Engineer: One arginine stands out on the hydrogenase maturation factor HybG: it sits in a loop, at a site where most of its neighbours are greasy or aromatic. I have a nanobody meant to cover that site. Here are both chains, numbered sequentially.

Target, HybG: MCIAWPMRLLEILPDHYGVAELDGVRRRVGLRLLSEVKVGDYVLVHAGYAIEKIDSAEAVTQLEILAELKAGVVKRA

Starting nanobody: QVQLVESGGGSVQAGGSLRLSCAASGYAYGDNIMAWFRQAPGKGDERVAVILTIDGFTNYADSVKGRFTISQDNAKNTVYLQMNSLKPEDTALYYCASFTEDPEYPEKINWGQGTQVTVSS

Structure prediction before any mutation:
């Protein structure tokens, strides 16, 4: 039940938006739910909105879990 | 179309408590981001608390952590903000917002009209 995707913030845009990236895919994300962010920060994105800022170590951990799910490695029969 | 109606605001002495409600109508069961914001006189908006209705994830502004709790009652399509240990600095217009994905306007936000909270010293 993973409901949020770890993405890296590449650009801050006007009006509380930004551009974030996951696996080379860039998308516009809403930043209004966060108080302070900077380019290079990792954020959890749900439904097009960043909901939490996470540190880089936590982001790496979550990206590793996501990669294992894509490969089917963590599925138990 | 989402409609949001806040209630529960009022005046209270410092150290007191209030519980705000935000009743939502017009949205389907599922995946909403609900948030409380506040605007004090002469200040910009501050995000106070957020909840994901699907799994109950929450996040808070540092200024309210440990004092405020956001919660939900999905059967009533209502979110709450329990505000304890209120301070004069918490005086503001409190309003809720619904952040839903819209295929044409992915940043669409539905705002309530707000309820006033006044905390006297």
């Amino acid at each position: 039940m993973c409901i949020a995707w770890p993405m890296r913030l590449l650009e801050i845009l006007p009006d509380h938006y930004g551009v974030a990236e996951l696996d080379g895919v860039r998308r516009r994300v809403g930043l209004r739910l966060l108080s302070e962010v900077k380019v290079g920060d990792y954020v959890l994105v749900h439904a097009g909105y960043a909901i939490e800022k996470i540190d880089s170590a936590e982001a790496v951990t979550q990206l590793e879990i996501l990669a294992e799910l894509k490969a089917g490695v963590v599925k138990r029969a | 179309q989402v409609q949001l109606v806040e209630s529960g605001g009022g005046s209270v002495q410092a150290g007191g408590s209030l519980r705000l409600s935000c009743a939502a109508s017009g949205y389907a069961y599922g995946d909403n981001i609900m948030a409380w914001f506040r605007q004090a006189p002469g200040k910009g908006d501050e995000r106070v608390a957020v909840i994901l209705t699907i799994d109950g994830f929450t996040n808070y502004a540092d200024s309210v952590k440990g004092r405020f709790t956001i919660s939900q009652d999905n059967a009533k399509n209502t979110v709450y903000l329990q505000m304890n240990s209120l301070k004069p600095e918490d005086t503001a217009l409190y309003y809720c917002a619904s952040f839903t994905e819209d295929p044409e306007y992915p940043e669409k936000i539905n705002w309530g009209q707000g309820t006033q909270v006044t905390v006297s010293s």

What does it do there?

Analyst: That arginine is R32. Around it lie the target's I3, L33 and A47 in loops, and Y17, H46, Y49, I51 and E52 in strands. In the starting model, binder F99 in CDR3 covers R32, L33 and Y49, I33 in CDR1 rests on L33, H46 and Y49, and CDR2 reaches I3, I51 and E52. Every pose and every verdict here is computed from modelled complexes; nothing has been measured.

Engineer: Then the starting nanobody is the incumbent. The first design carries F99→L/T100→P/K108→M, all in CDR3.

Analyst: Computed binding goes down by a large margin, so the incumbent stays. F99 lies on R32, L33 and Y49, while T100 and K108 only graze Y49. The variant has no reliable pose, so its contacts can't be read. Leucine lacks an aromatic ring, which may matter at 99, but the three substitutions can't be separated.

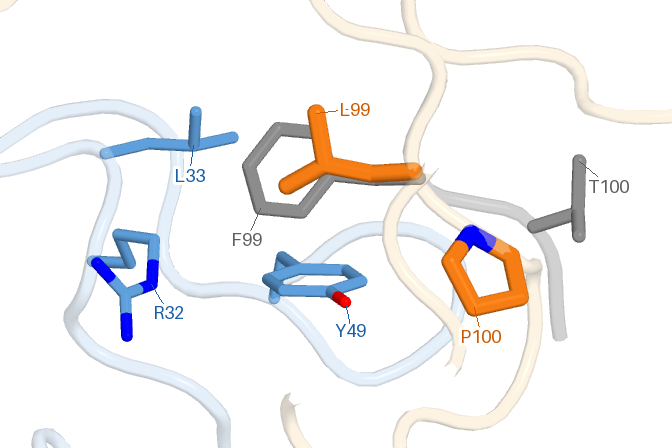
F99→L and T100→P near target R32, L33 and Y49; the old side chains are gray, the new ones orange and the target's residues blue. Each close-up shows one of several predicted models, with close polar atoms joined by dashes; the text goes by what most predictions agree on, which may be fewer bonds.

Engineer: What about I33→T in CDR1 with P106→D/K108→R in CDR3?

Analyst: This design is expected to reduce affinity, and it is dropped. I33 sits against target L33, H46 and Y49; P106 and K108 make only slight contact with Y49. The new pose is too uncertain to read. Threonine is more polar than isoleucine, a plausible handicap in a greasy spot.

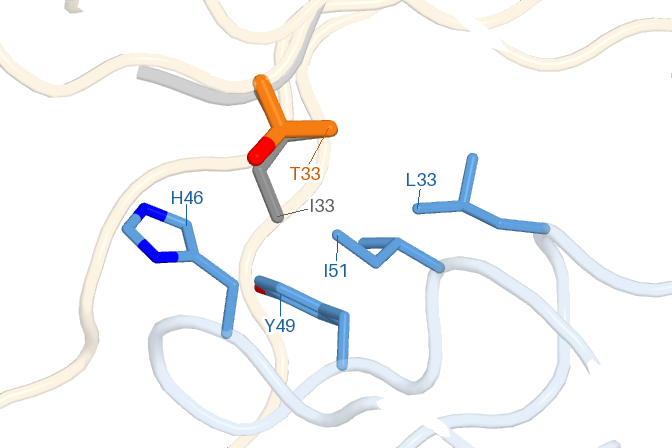
I33→T, with target L33, H46, Y49 and I51.

Engineer: Next, N32→A in CDR1 and G56→P/F57→Y in CDR2.

Analyst: The trio is predicted to stabilize the complex, and all three substitutions are carried forward. F57 already lies on I51 and E52. Y57 keeps both, adds I3, and hydrogen-bonds to E52 and to the backbone of I51. Tyrosine's hydroxyl probably helps, since phenylalanine has none. Positions 32 and 56 show no steady contact before or after, so their share is unknown.

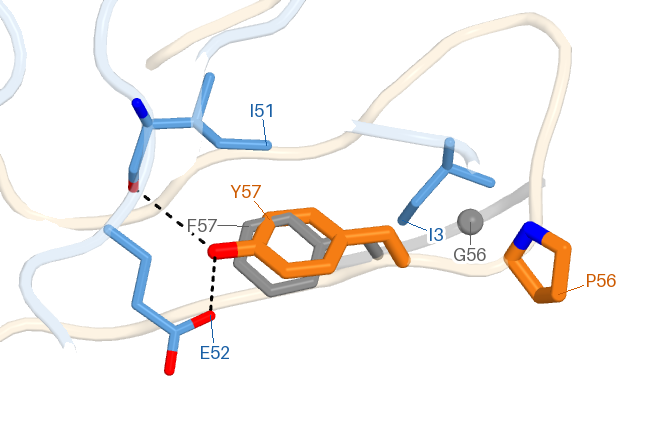
F57→Y and G56→P, with target I3, I51 and E52.

Engineer: On that new incumbent, I33→F in CDR1 plus E101→D/P103→A in CDR3?

Analyst: Affinity is expected to fall sharply, so the design is rejected. F33 still covers L33, H46 and Y49, but D101 merely grazes A47, where E101 rested firmly, and the backbone hydrogen bond from P103 to R28 disappears. F37 and F99 also lose R32. Aspartate is shorter than glutamate, which may explain the weaker reach at 101.

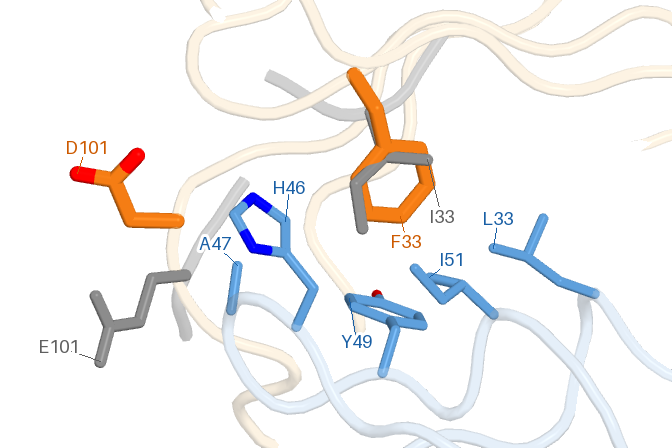
I33→F and E101→D, with target L33, H46, A47, Y49 and I51.

Engineer: Now Y57→H in CDR2 with D102→L/E104→Q in CDR3.

Analyst: Computed binding goes down, and the incumbent holds. H57 loses everything Y57 had: I3, I51, E52 and both hydrogen bonds. There are gains elsewhere: L102 settles on A47, the backbone of Q104 bonds to Y17, L52 reaches I51, and E107 forms a salt bridge with R32. They apparently don't compensate, perhaps because histidine's ring is smaller than tyrosine's.

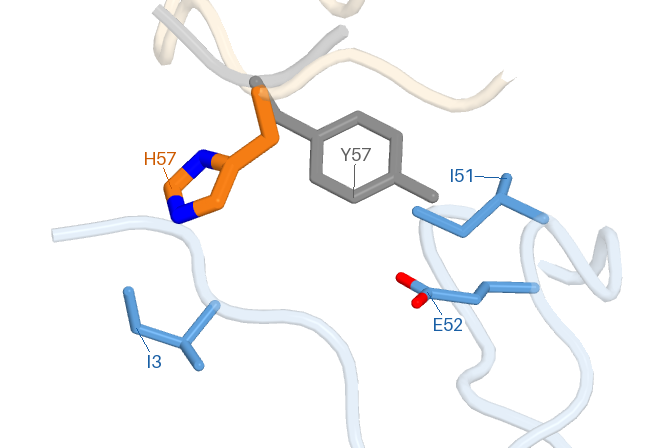
Y57→H, with target I3, I51 and E52.

Engineer: D55→N in CDR2, with P103→S/E104→P in CDR3?

Analyst: This one is predicted to destabilize the complex and goes no further. N55 stays against I3, as D55 did. In CDR3, S103 no longer makes the backbone hydrogen bond to R28, and P104 loses a faint contact with the same residue. The loosened CDR3 edge is the likelier reason, though not a proven one.

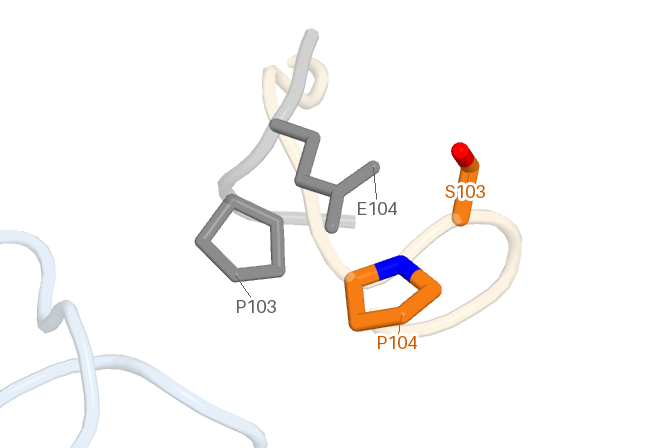
P103→S and E104→P, with the old binder laid onto the new pose; no target residue is close enough to be drawn.

Engineer: L52→F in CDR2, and F99→N/T100→E in CDR3.

Analyst: Expected affinity drops a long way; nothing is kept. In the incumbent, L52 rests on I3 and H46, F99 covers R32, L33 and Y49, and the backbone of T100 bonds to Y49. No dependable pose comes back for the variant. Asparagine is polar and has no ring, so it looks like a poor stand-in for F99.

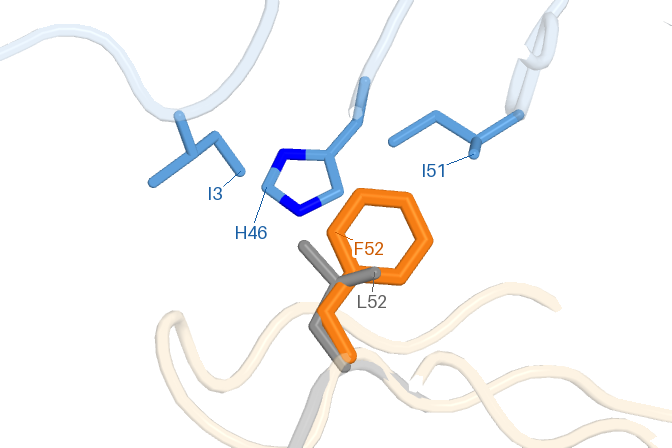
L52→F, with the variant laid onto the earlier design's pose and target I3, H46 and I51 drawn.

Engineer: And Y57→L in CDR2 with F99→D/E101→V in CDR3?

Analyst: The complex is predicted to be strongly destabilized, and the incumbent remains. Y57 contributes I3, I51, E52 and two hydrogen bonds, F99 the arginine patch, and E101 a contact with A47. What replaces them is unclear, as the modelled pose isn't trustworthy. Leucine's side chain cannot hydrogen-bond to E52, and aspartate has no ring to replace F99's.

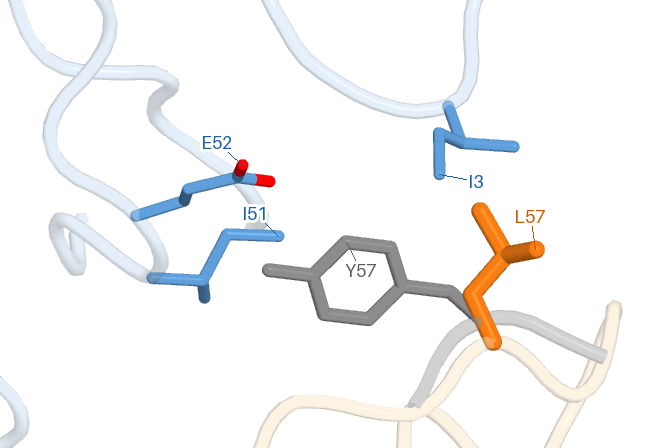
Y57→L, with the variant laid onto the earlier design's pose and target I3, I51 and E52 drawn.

Engineer: A lysine near E52 sounds arguable. The design is I54→V/Y57→K in CDR2 and I109→L in CDR3.

Analyst: Computed binding goes down heavily all the same, so the design is discarded. I54 brushes H46, and I109 lightly meets R32 and Y49; Y57 does far more. The variant's pose is too doubtful to show whether K57 finds E52. Lysine brings charge but no aromatic surface, a possible cost against I3 and I51.

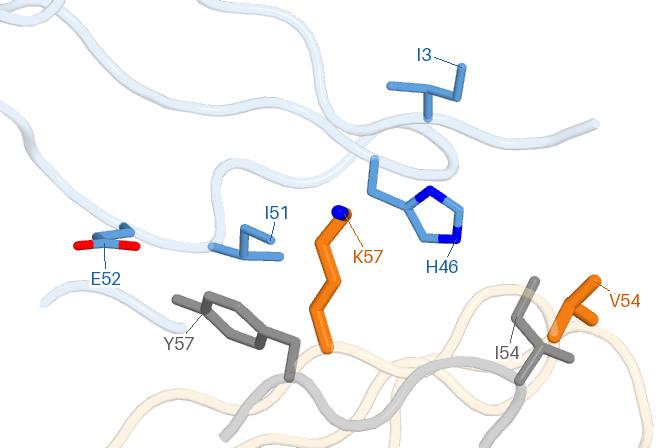
Y57→K and I54→V, with target I3, H46, I51 and E52.

Engineer: Y29→P/D31→I in CDR1 and D55→S in CDR2.

Analyst: This design is expected to enhance affinity, and its three substitutions join the incumbent. The contacts don't clearly say why. Position 29 has no steady contact either way, I31 gives up a slight touch on H46, and S55 stays on I3 as D55 did. L52 gains I51, while Y57 loses its hydrogen bond to the I51 backbone but keeps the one to E52.

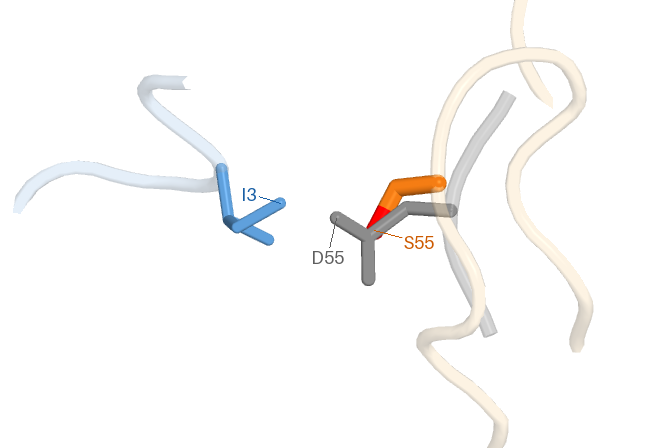
D55→S, with target I3.

Engineer: With those in place, A35→G in CDR1 and E101→F/E107→V in CDR3?

Analyst: A large loss in computed binding, so no change to the incumbent. A35 skims L33, E101 sits on A47 and E107 on Y17. The variant can't be placed with confidence. Phenylalanine is far bulkier than glutamate and may not fit beside A47, but the trio hides which substitution hurts.

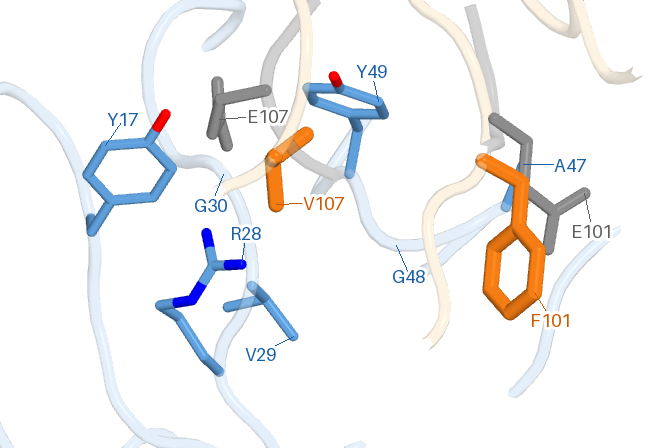
E107→V and E101→F, with target Y17, R28, V29, G30, A47, G48 and Y49.

Engineer: S55→N in CDR2, plus E107→L/I109→E in CDR3, which puts an acid near R32.

Analyst: It is predicted to destabilize the complex, though the contacts look good. E109 does form a salt bridge with R32, where I109 had rested on it. L107 keeps Y17 and adds G30 and Y49, and N55 remains on I3. The contacts don't explain the loss; a new salt bridge is evidently no guarantee.

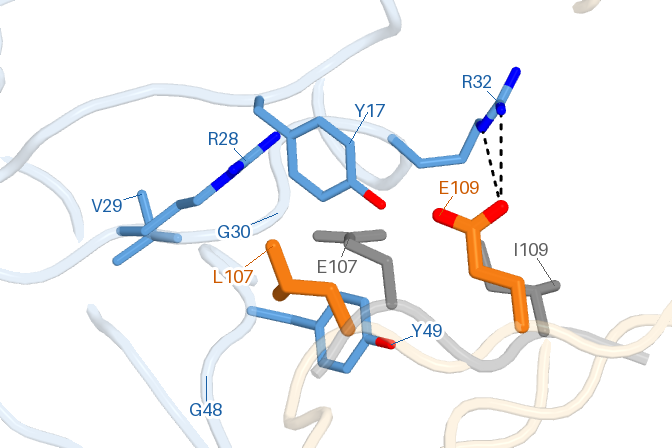
E107→L and I109→E, with target Y17, R28, V29, G30, R32, G48 and Y49.

Engineer: V50→A/S55→K in CDR2 with F99→I in CDR3?

Analyst: Affinity is expected to fall steeply, and the incumbent stands. V50 only skims L33, S55 sits on I3, and F99 spans R32, L33 and Y49. The new arrangement can't be read reliably. Isoleucine is greasy but not aromatic, so greasiness alone may not be enough at 99.

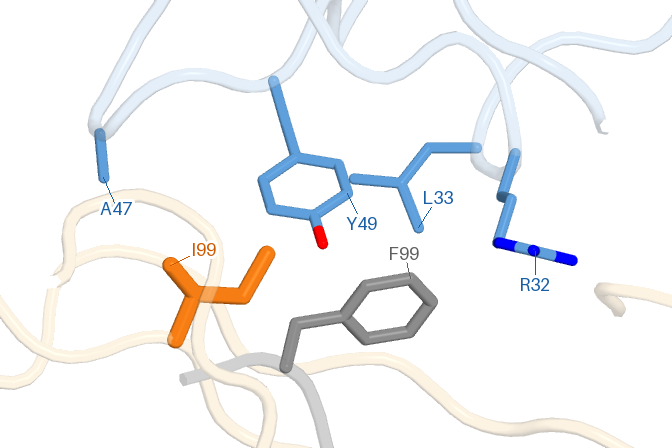
F99→I, with target R32, L33, A47 and Y49.

Engineer: L52→S in CDR2, and P106→L/I109→W in CDR3.

Analyst: Rejected, with a severe drop in computed binding. L52 lies on H46 and I51, the backbone of P106 bonds to Y49, and I109 covers R32. None of these can be traced in the variant's uncertain pose. Serine is small and polar, so it probably leaves H46 and I51 poorly covered.

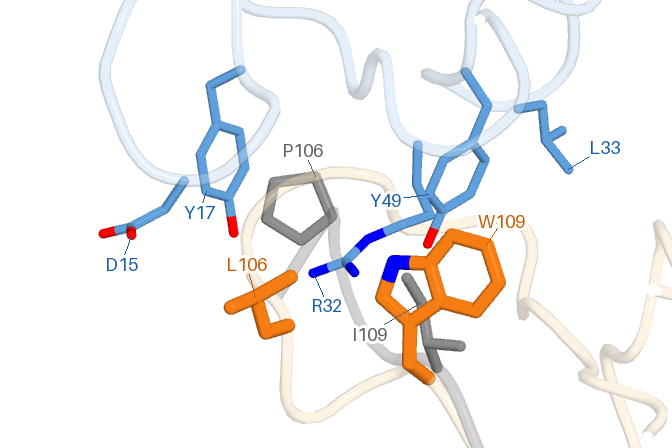
P106→L and I109→W, with the variant laid onto the earlier design's pose and target D15, Y17, R32, L33 and Y49 drawn.

Engineer: A32→T in CDR1, L52→D in CDR2, P106→N in CDR3?

Analyst: The complex is predicted to be much less stable, and nothing is adopted. A32 lightly meets H46 and A47; L52 and P106 hold the contacts just described. Again no pose can be relied on. A charged aspartate facing greasy I51 is a likely problem.

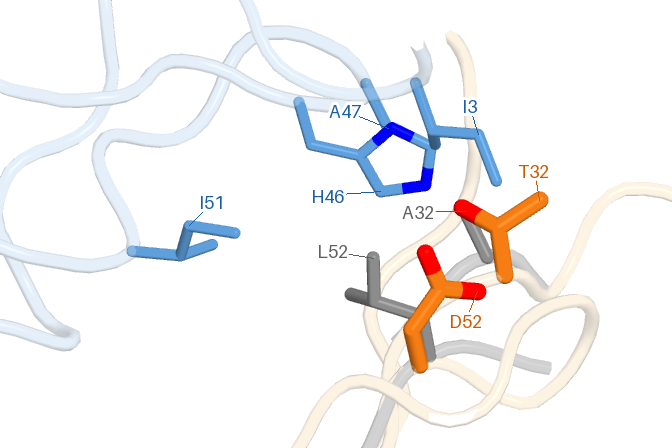
L52→D and A32→T, with target I3, H46, A47 and I51.

Engineer: I33→T in CDR1, L52→A in CDR2 and F99→L in CDR3.

Analyst: Computed binding goes down by a wide margin, leaving the incumbent in place. All three residues touch the target's core: I33 on L33, H46 and Y49, L52 on H46 and I51, F99 on R32, L33 and Y49. The variant's contacts are unreadable. Each replacement is smaller or more polar, so lost greasy cover is a fair guess.

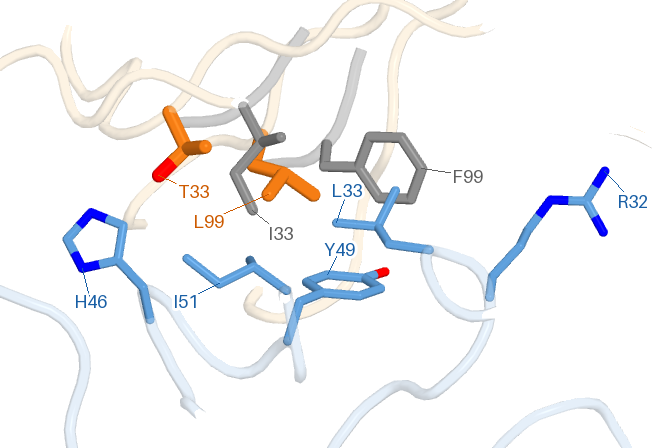
I33→T and F99→L, with target R32, L33, H46, Y49 and I51.

Engineer: A32→T in CDR1 with L52→M/I54→Y in CDR2?

Analyst: This is expected to reduce affinity greatly, and it is set aside. M52 keeps H46 but loses I51. T32 rests more firmly on A47, and position 54 has no steady contact before or after. The lost I51 contact fits the direction, but seems small for so large a drop.

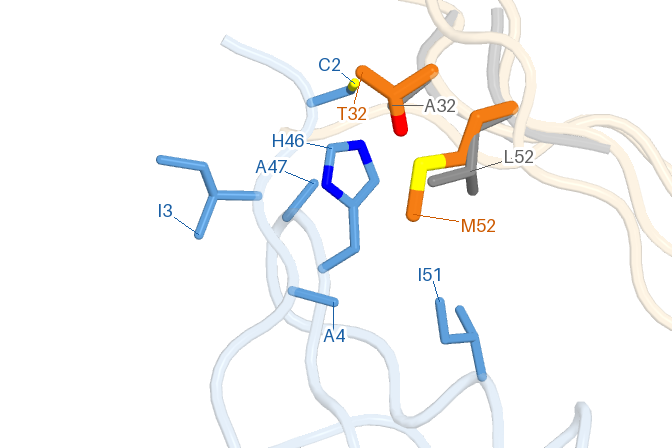
L52→M and A32→T, with target C2, I3, A4, H46, A47 and I51.

Engineer: N59→R in CDR2, with T100→K/I109→T in CDR3.

Analyst: Computed binding goes down, so the incumbent survives. R59 gains a salt bridge with E52, R47 a hydrogen bond to the L33 backbone, and P103 contacts with G48 and Y49. Against that, K100 loses its backbone hydrogen bond to Y49, and T109 no longer covers R32. Threonine is smaller and more polar than isoleucine, which may be part of the cost.

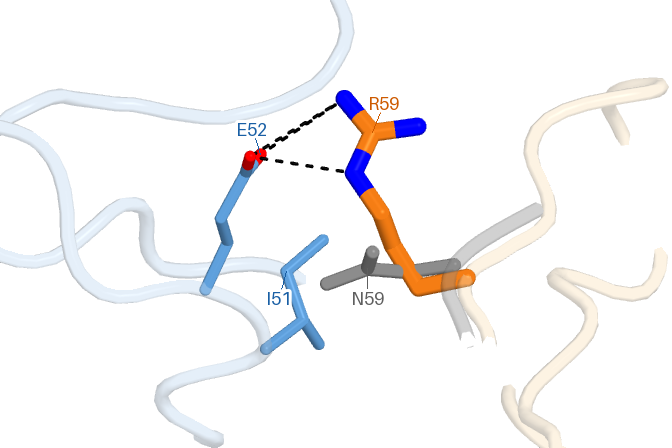
N59→R, with target I51 and E52.

Engineer: So which design ends up on top?

Analyst: The one carrying Y29→P/D31→I/N32→A/D55→S/G56→P/F57→Y, predicted to bind far better than the start, with a moderately confident interface.

Final nanobody: QVQLVESGGGSVQAGGSLRLSCAASGYAPGIAIMAWFRQAPGKGDERVAVILTISPYTNYADSVKGRFTISQDNAKNTVYLQMNSLKPEDTALYYCASFTEDPEYPEKINWGQGTQVTVSS

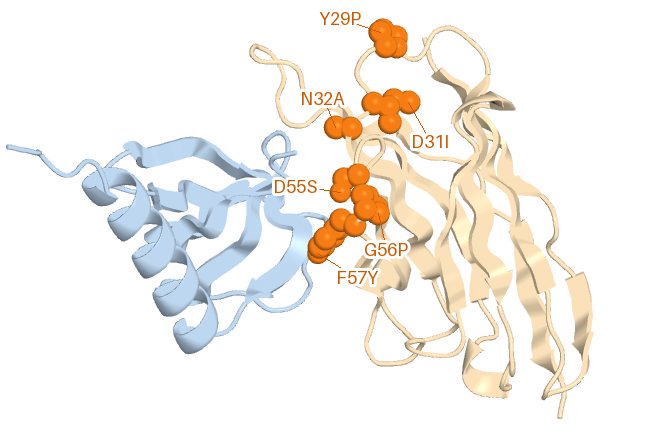
The whole final complex, target pale blue and binder pale orange, with the side chains that differ from the start as orange spheres.

Engineer: What does this target want from a binder?

Analyst: The predictions favor an aromatic at 99 over R32, L33 and Y49: leucine, isoleucine, asparagine and aspartate all come in losing designs. They favor leucine at 52 against H46 and I51, where larger, smaller and polar replacements all accompany large drops, and isoleucine at 33, where threonine and phenylalanine do no better. At 57, tyrosine suits I51 and E52; histidine, leucine and lysine all coincide with losses. A small serine at 55 sits well by I3.

In CDR3, they favor keeping E101 on A47, E107 on Y17 and I109 on R32, along with the backbone hydrogen bonds from T100, P106 and K108 to Y49. Avoid trading greasy cover for charge: salt bridges to R32 and E52 both appear in losing designs. Since every design changes three residues at once, these are leanings for each position, not isolated effects.